A glutamate stood out from one helix of the target, a DUF3870 domain-containing protein from Synergistaceae, placing a negative charge beside a patch of isoleucines. This patch, the charged residues around it and a neighbouring loop formed the site for a 118-residue nanobody. All structures and outcomes here were computed from a model, so they are plausible predictions that no experiment has checked.

Target sequence: MEMNKKTLLFGGYSQFPQGTAGHEIFKYFGIGFVVDPESGEIVEVSSTFLSDLSSRFLSSAFVGKNIRDGGVGAGIKEFEARYFCKGKKTIIAAIIDAEKSYLNYLAQ

Starting nanobody: QVQLVESGGGMVQPGGSLRLSCAASGFTFSDASNSWVRRAPGKGPEWVSTIYYVGDYINYADSVKGRFTISRDNAKNTLYLQMNSLKPEDTALYYCAARQYGSPRPHWGQGTQVTVSS

A model of the two together, with the target as the first chain:
Amino acid sequence: MEMNKKTLLFGGYSQFPQGTAGHEIFKYFGIGFVVDPESGEIVEVSSTFLSDLSSRFLSSAFVGKNIRDGGVGAGIKEFEARYFCKGKKTIIAAIIDAEKSYLNYLAQ
Amino acid sequence: QVQLVESGGGMVQPGGSLRLSCAASGFTFSDASNSWVRRAPGKGPEWVSTIYYVGDYINYADSVKGRFTISRDNAKNTLYLQMNSLKPEDTALYYCAARQYGSPRPHWGQGTQVTVSS
Repeated sequence: MEMNKKTLLFGGYSQFPQGTAGHEIFKYFGIGFVVDPESGEIVEVSSTFLSDLSSRFLSSAFVGKNIRDGGVGAGIKEFEARYFCKGKKTIIAAIIDAEKSYLNYLAQ
Repeated sequence: QVQLVESGGGMVQPGGSLRLSCAASGFTFSDASNSWVRRAPGKGPEWVSTIYYVGDYINYADSVKGRFTISRDNAKNTLYLQMNSLKPEDTALYYCAARQYGSPRPHWGQGTQVTVSS
């Protein structure tokens, strides 16, 4: 059970553009990074995707990357290059918001 | 060898503007996510802004959003921070940081001092 007592969760949210199907159905997209604070490894990713396929695809771009050394940027690069569905910018905005939570944590 | 050198700091009155620069060398600048971090007197580090190396993705601390603009010029290996509507609370030593995937820790510059006082 790697989602254990030592990991931290960093969440991020974004709003779908008004007047889109995404806004009418969901309003917001949410993402969570589960991080080992000692190593900086992203060990799990959660999201508000309804489908398991989309959730696993998103996770595959980030799990195993390191949030300390630019792993979020590298994950965004992979995701942006391989994801050809509506809402991509909204999803990436949520990812960036999640890293903001991590950066604010480091500032404490 | 990696180097980050900040410049553009100085003294300015409240409401004024400054533009900070961070010249980078010794690594692939276009593959790094870059941040500005500041340290006010007697306080710990405060993250200010990040620009991601892919796309135009940018994030700001709530305290500076709408007043500060981060940008980069990959041809010149330079990161910028345009600071408008400066407040006394923005007084700090401003550091440039680069996070390159696969590197064990961020690279930091030496800092440039920004002082906002009447």

Residues are numbered sequentially along each chain, without an antibody numbering scheme. At the start, that glutamate, target Glu99, formed a hydrogen bond with binder Tyr52 and a salt bridge with binder Arg99. The binder's CDR2 loop covered target Ile76, Ile92 and Ile96, its CDR3 met the target loop around Asp69, and its framework lay against target Lys100 and Leu103. Each mutant was compared with the working design, meaning the best sequence up to that point.

The first mutant carried Ile58→Thr in CDR2, where the isoleucine only grazed target Ile96. The mutation was predicted to be tolerated, with no real gain, and was not kept. Threonine grazed the same residue, while binder Tyr57 traded its packing against target Ile96 for target Lys89. Position 58 seemed to contribute little directly.

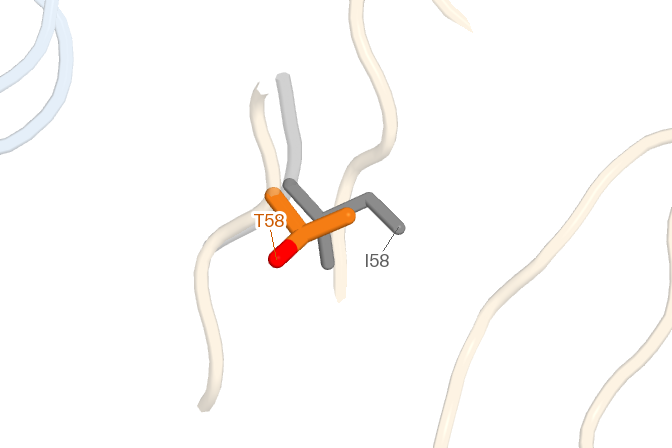
Ile58→Thr is shown with the old side chain gray and the new one orange; target residues, blue in close-ups, were too distant to draw here. Only one of the repeated predictions is pictured each time, with dashes for its possible hydrogen bonds; only those that persist from model to model count as bonds in the text.

Arg105→Gly removed a CDR3 side chain that had no lasting contact with the target. This mutant was superior by the score and became the working design. The glycine lay lightly against target Arg68 and Asp69. Shedding a bulky, positive side chain near a target arginine may have let CDR3 settle more comfortably.

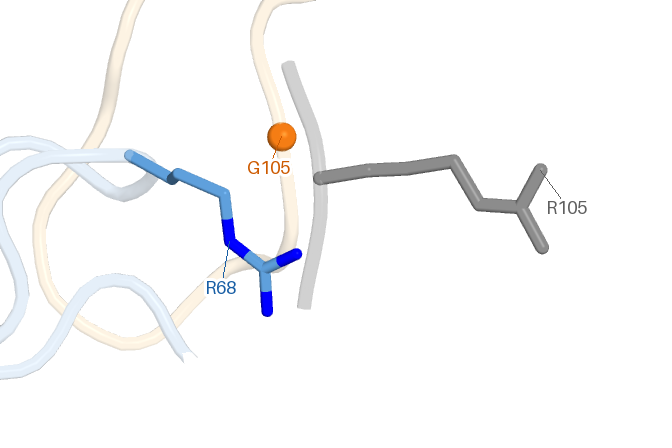
Arg105→Gly is shown beside target Arg68.

Arg99→Leu replaced the CDR3 arginine that paired with target Glu99. It was predicted to be severely damaging, and arginine stayed. The model could not place this mutant with confidence, so no new contacts could be read. Leucine is shorter and nonpolar, and was probably a poor match for this charged part of the site.

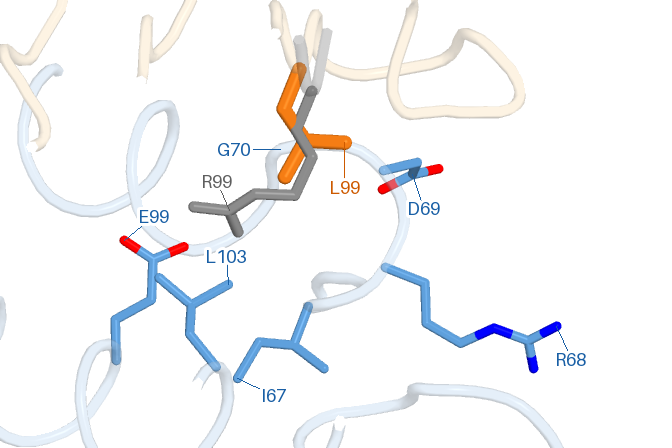
Arg99→Leu is shown with target Ile67 to Gly70, Glu99 and Leu103.

Ile58→Thr was then made with Gly105 in place, the isoleucine still only brushing target Ile96. The mutant was about level by the score and was set aside. Threonine kept that faint contact, and binder Lys65 came near the similarly charged target Lys100, apparently at little net cost.

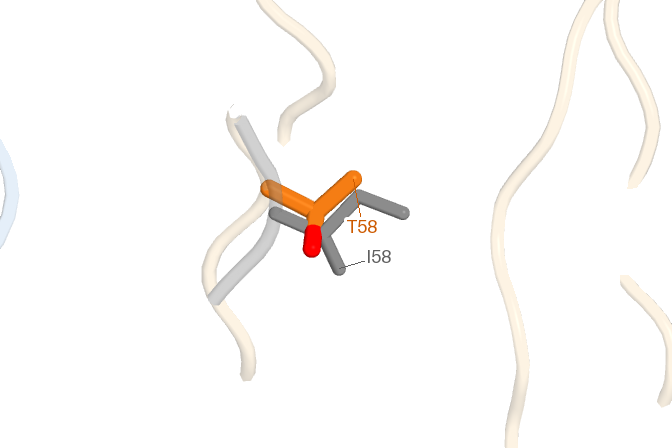
Ile58→Thr is shown in the Gly105 background, with no target residue near enough to draw.

Val54→Glu put an acid in CDR2, where valine had rested against target Ile76 and Lys77. The result was inferior by the score and was dropped. The glutamate found no stable partner. Binder Gly105 gained a backbone hydrogen bond to target Asp69, but like charges also drew together: binder Asp56 with target Glu80, and binder Lys65 with target Lys100. The mutation likely gave up packing while adding negative charge to an already acidic neighbourhood.

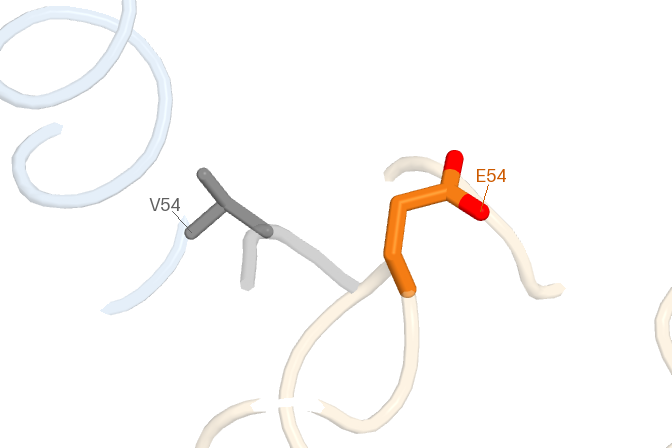
Val54→Glu is shown with the old binder laid onto the new pose and no target residue within drawing range.

Val54→Asn exchanged the same valine, with its contacts to target Ile76 and Lys77, for a neutral amide. This was predicted to be advantageous, and Asn54 joined Gly105 in the working design. The asparagine hydrogen-bonded to target Glu80. Binder Tyr53 left target Gly73 and the backbone of Ala74 to lie against Ile76 and bond to Glu80 as well, while binder Trp47 lost contact with target Lys100. Supplying hydrogen-bond donors to that carboxylate appeared to be worth more than the valine's packing.

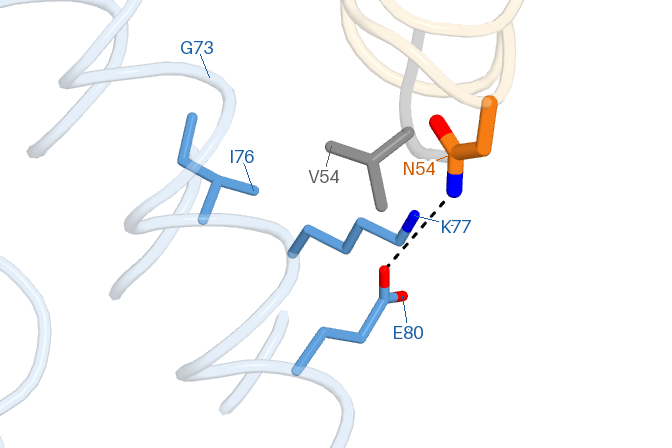
Val54→Asn is shown with target Gly73, Ile76, Lys77 and Glu80.

Tyr57→Phe removed the hydroxyl from a CDR2 residue that lay across target Ile76, Glu80, Ile92 and Ile96 and hydrogen-bonded to Glu80. The mutant was inferior by the score, so tyrosine remained. Phenylalanine kept most of the packing but lost Ile76 and the hydrogen bond, and binder Asp56 came close to target Glu80. The hydroxyl probably both satisfied the acid and positioned the ring.

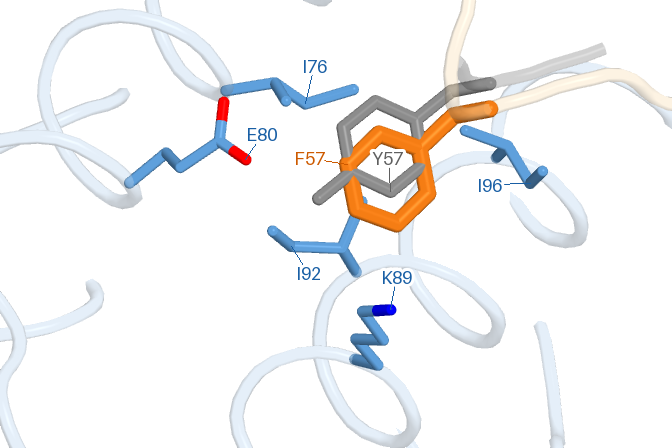
Tyr57→Phe is shown among target Ile76, Glu80, Lys89, Ile92 and Ile96.

Arg99→Met altered a residue that by now bonded to the backbone of target Ile67 and leaned on Arg68, besides pairing with Glu99. The mutation was predicted to be highly damaging and was rejected. No reliable binding arrangement emerged. Methionine is long and flexible, which suggested that reach could not substitute for arginine's charged, hydrogen-bonding tip.

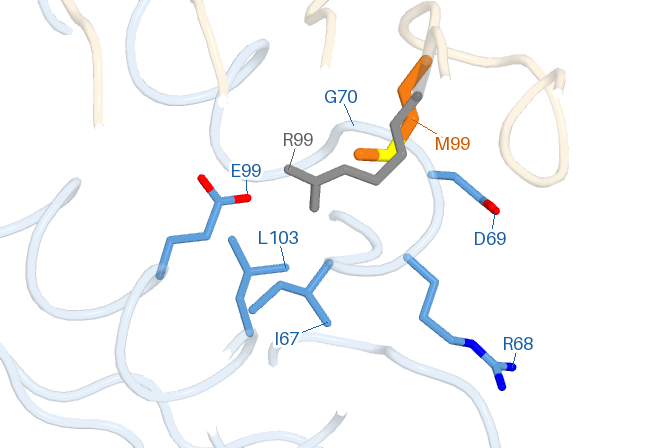
Arg99→Met is shown near target Glu99, Leu103 and the loop from Ile67 to Gly70.

Ser33→Asn enlarged a CDR1 residue that skimmed target Gly70 and Gly73. It was inferior by the score and went no further. Asparagine made the same light contacts and binder Trp47 regained target Lys100, but binder Arg99 lost its bonds to target Ile67 and Glu99. The larger side chain may have crowded its neighbours where the two proteins came close.

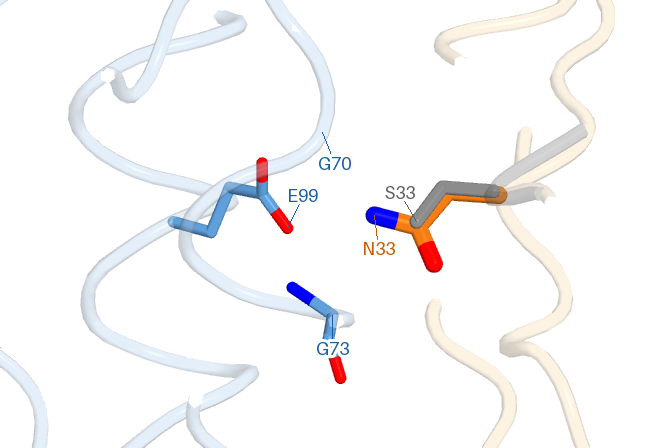
Ser33→Asn is shown with target Gly70, Gly73 and Glu99.

Tyr101→Leu changed a CDR3 residue that covered target Lys65, Gly70, Gly71 and Ala74 and shared a backbone-to-backbone hydrogen bond with Asp69. This mutant was far inferior by the score and was discarded. The backbone bond survived, but leucine packed only against Ala74. Binder Tyr57 also lost target Ile96, and binder Asp56 approached target Glu80. Glycines leave the backbone exposed, and a flat ring likely covered that surface much better than a branched side chain could.

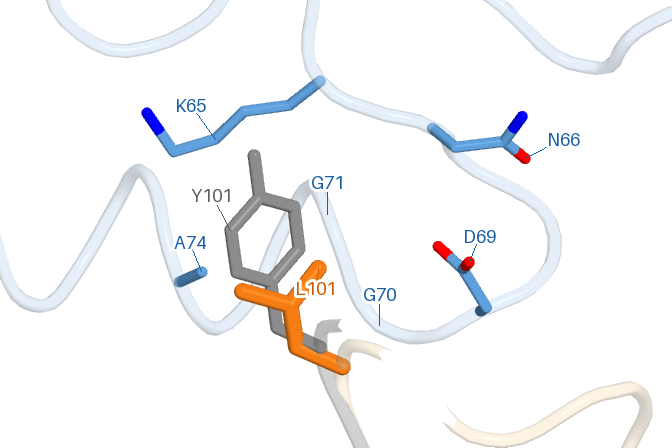
Tyr101→Leu is shown with target Lys65, Asn66, Asp69, Gly70, Gly71 and Ala74.

Tyr52→Ser shortened the CDR2 residue that sat against target Gly73, Ile76, Ile96 and Glu99 and hydrogen-bonded to that glutamate. The predicted damage was large, and tyrosine was retained. The model gave no trustworthy placement for the mutant. Although serine also has a hydroxyl, it presumably could neither fill the space between the helices nor reach the acid.

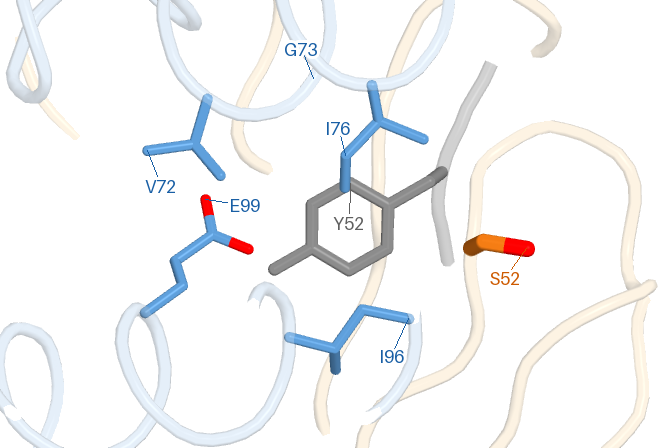
Tyr52→Ser is shown with target Val72, Gly73, Ile76, Ile96 and Glu99.

Arg99→Gly deleted the side chain that engaged target Ile67, Arg68 and Glu99. The mutant was greatly inferior by the score and was not kept. Glycine made only glancing contact with target Asp69. Binder Tyr101 came away from target Gly70 and Gly71, and binder Tyr57 from target Ile76, so the arginine may also have helped to seat other parts of the interface.

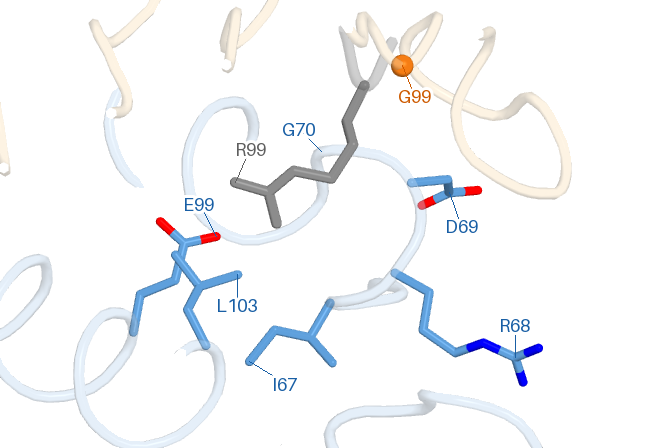
Arg99→Gly is shown against target Ile67 to Gly70, Glu99 and Leu103.

Arg99→Tyr put a polar ring in place of the same arginine and its links to target Ile67, Arg68 and Glu99. It was predicted to be damaging, leaving the working design unchanged. Tyrosine rested on target Asp69 and Gly70, but binder Tyr101 lost its backbone bond to the former and its packing against the latter, and binder Tyr57 lost target Ile76. The ring's own contacts may explain why it cost less than leucine, methionine or glycine had.

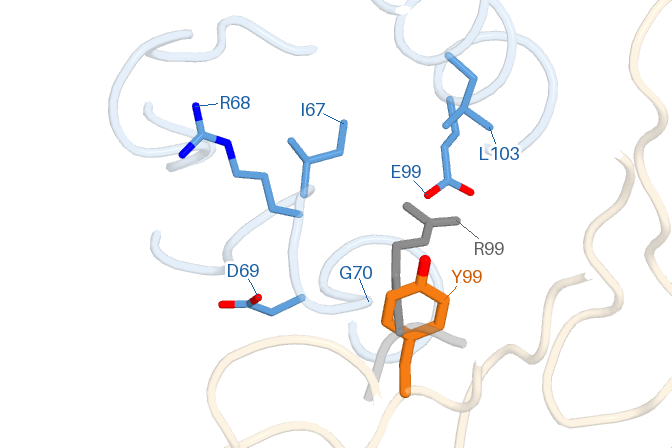
Arg99→Tyr is shown with target Ile67, Arg68, Asp69, Gly70, Glu99 and Leu103.

Asn34→Met changed a CDR1 residue that made no persistent contact with the target. The mutant was superior by the score, and Met34 was carried forward with Asn54 and Gly105. Methionine did not engage the target either. Binder Trp47 regained target Lys100, while binder Arg99 lost its bonds to target Ile67 and Glu99. The same shifts had accompanied Ser33→Asn with the opposite outcome, so the contacts did not explain the gain. Better packing within the nanobody was one possibility.

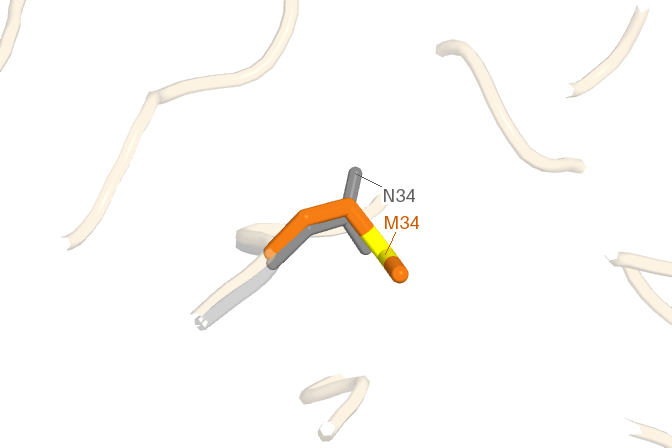
Asn34→Met is shown with no target residue close enough to appear.

Asp31→Tyr replaced a CDR1 acid that formed a salt bridge with target Lys77 in the working design. The mutation was predicted to be damaging and was left out. Tyrosine only brushed the lysine, which suggested that a complementary charge served this spot better than added surface.

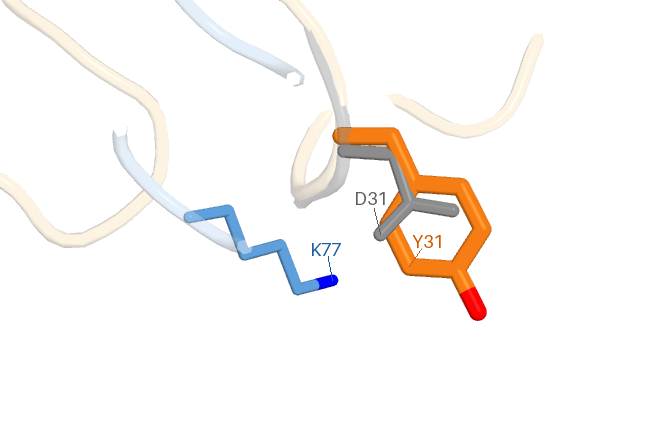
Asp31→Tyr is shown beside target Lys77.

Ile58→Val trimmed the CDR2 side chain at the edge of target Ile96. It was predicted to be tolerated but offered no advantage, so isoleucine stayed. Valine kept the marginal contact, as threonine had, consistent with a position on which the interface depended little.

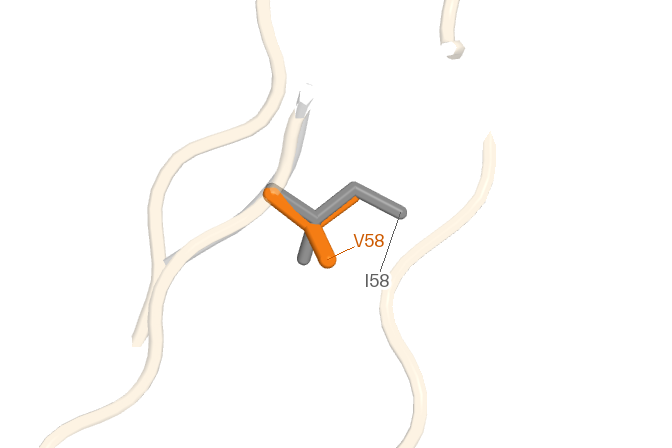
Ile58→Val is shown without target residues, none being near enough to draw.

Asn54→Val restored the starting residue at a point when the asparagine only lightly touched target Glu80. The reversion was inferior by the score, and Asn54 was kept. Valine again lay against target Ile76 and Lys77, and binder Tyr53 returned to target Gly73 and Ala74, giving up its bond to Glu80. Binder Asp31 also lost its salt bridge to target Lys77. Much of asparagine's value therefore seemed to lie in what it allowed nearby residues to do.

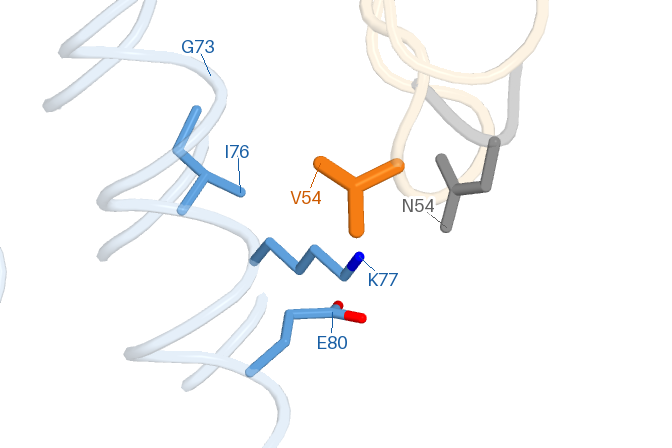
Asn54→Val is shown among target Gly73, Ile76, Lys77 and Glu80.

Ser33→Leu placed a hydrophobic side chain where serine just reached target Gly73. It was predicted to be strongly damaging and was not adopted. Leucine packed against Gly73, and binder Asn59 against target Ile96. However, binder Tyr52 lost its packing with target Glu99, and binder Tyr53 shifted from target Glu80 to Gly73 and Ala74. As with asparagine here, extra bulk probably disturbed more useful interactions nearby.

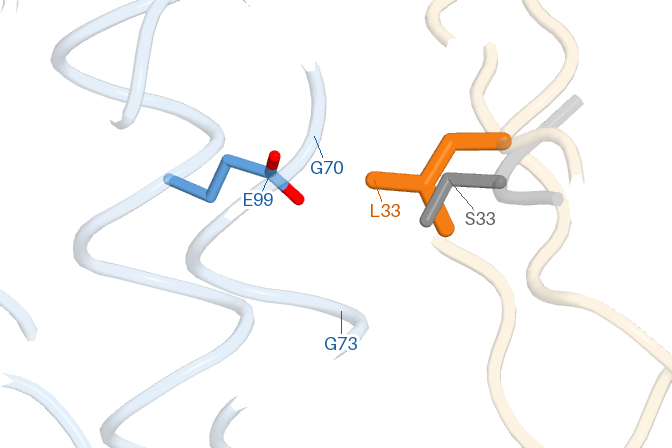
Ser33→Leu is shown near target Gly70, Gly73 and Glu99.

Gly105→Asn added a side chain where CDR3 passed lightly over target Arg68 and Asp69. The mutant was inferior by the score, and glycine remained. Like the original arginine, asparagine held no steady contact. Because it is neutral, glycine's advantage more likely came from small size or backbone freedom than from removal of charge alone.

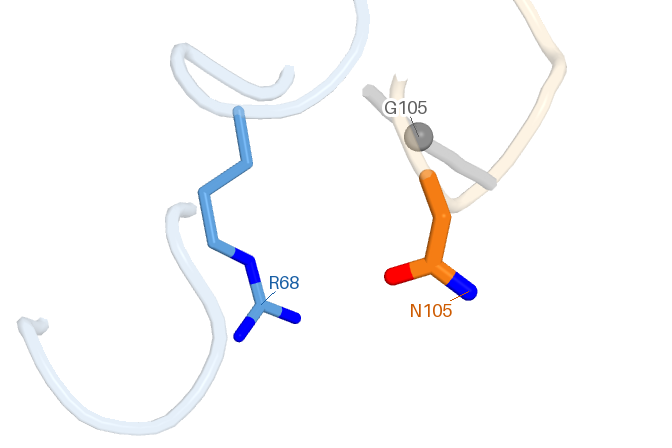
Gly105→Asn is shown next to target Arg68.

The best design overall was Asn34→Met + Val54→Asn + Arg105→Gly. It was far superior to the start by the score, and its interface was predicted with confidence.

Final nanobody: QVQLVESGGGMVQPGGSLRLSCAASGFTFSDASMSWVRRAPGKGPEWVSTIYYNGDYINYADSVKGRFTISRDNAKNTLYLQMNSLKPEDTALYYCAARQYGSPGPHWGQGTQVTVSS

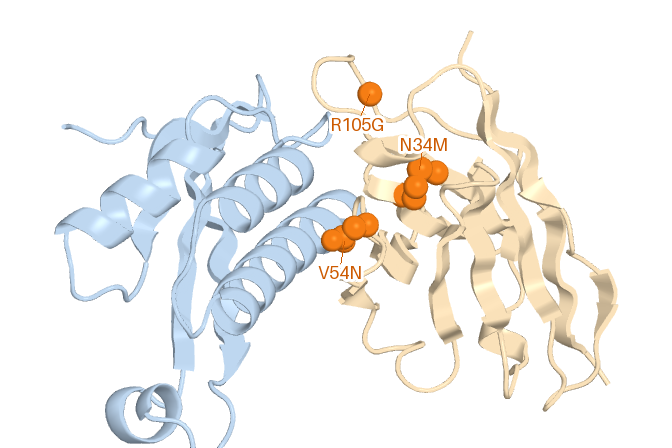
The whole final complex is shown with the target pale blue, the binder pale orange and the side chains that differ from the start as orange spheres.

Against this target, the predictions favored an interface carried by three binder tyrosines and an arginine. Tyr52 and Tyr57 laid their rings on the target's isoleucine patch and offered hydroxyls to its Glu99 and Glu80, while binder Tyr101 covered the surface around target Gly70 and Gly71. Binder Arg99 outranked every replacement tried. In the final model it lay against target Arg68 and bonded to that residue's backbone, so its worth probably extended beyond the starting salt bridge. The framework contacts with target Lys100 and Leu103 were not tested by mutation.

Around this core, the predictions favored an acid at binder position 31 facing target Lys77, a small serine at 33, methionine at 34, a neutral amide at 54 and glycine at 105, while 58 accepted isoleucine, valine or threonine. They disfavored extra bulk at 33 or 105, an acid at 54, and the loss of the arginine at 99, the rings at 52 and 101 or the hydroxyl at 57.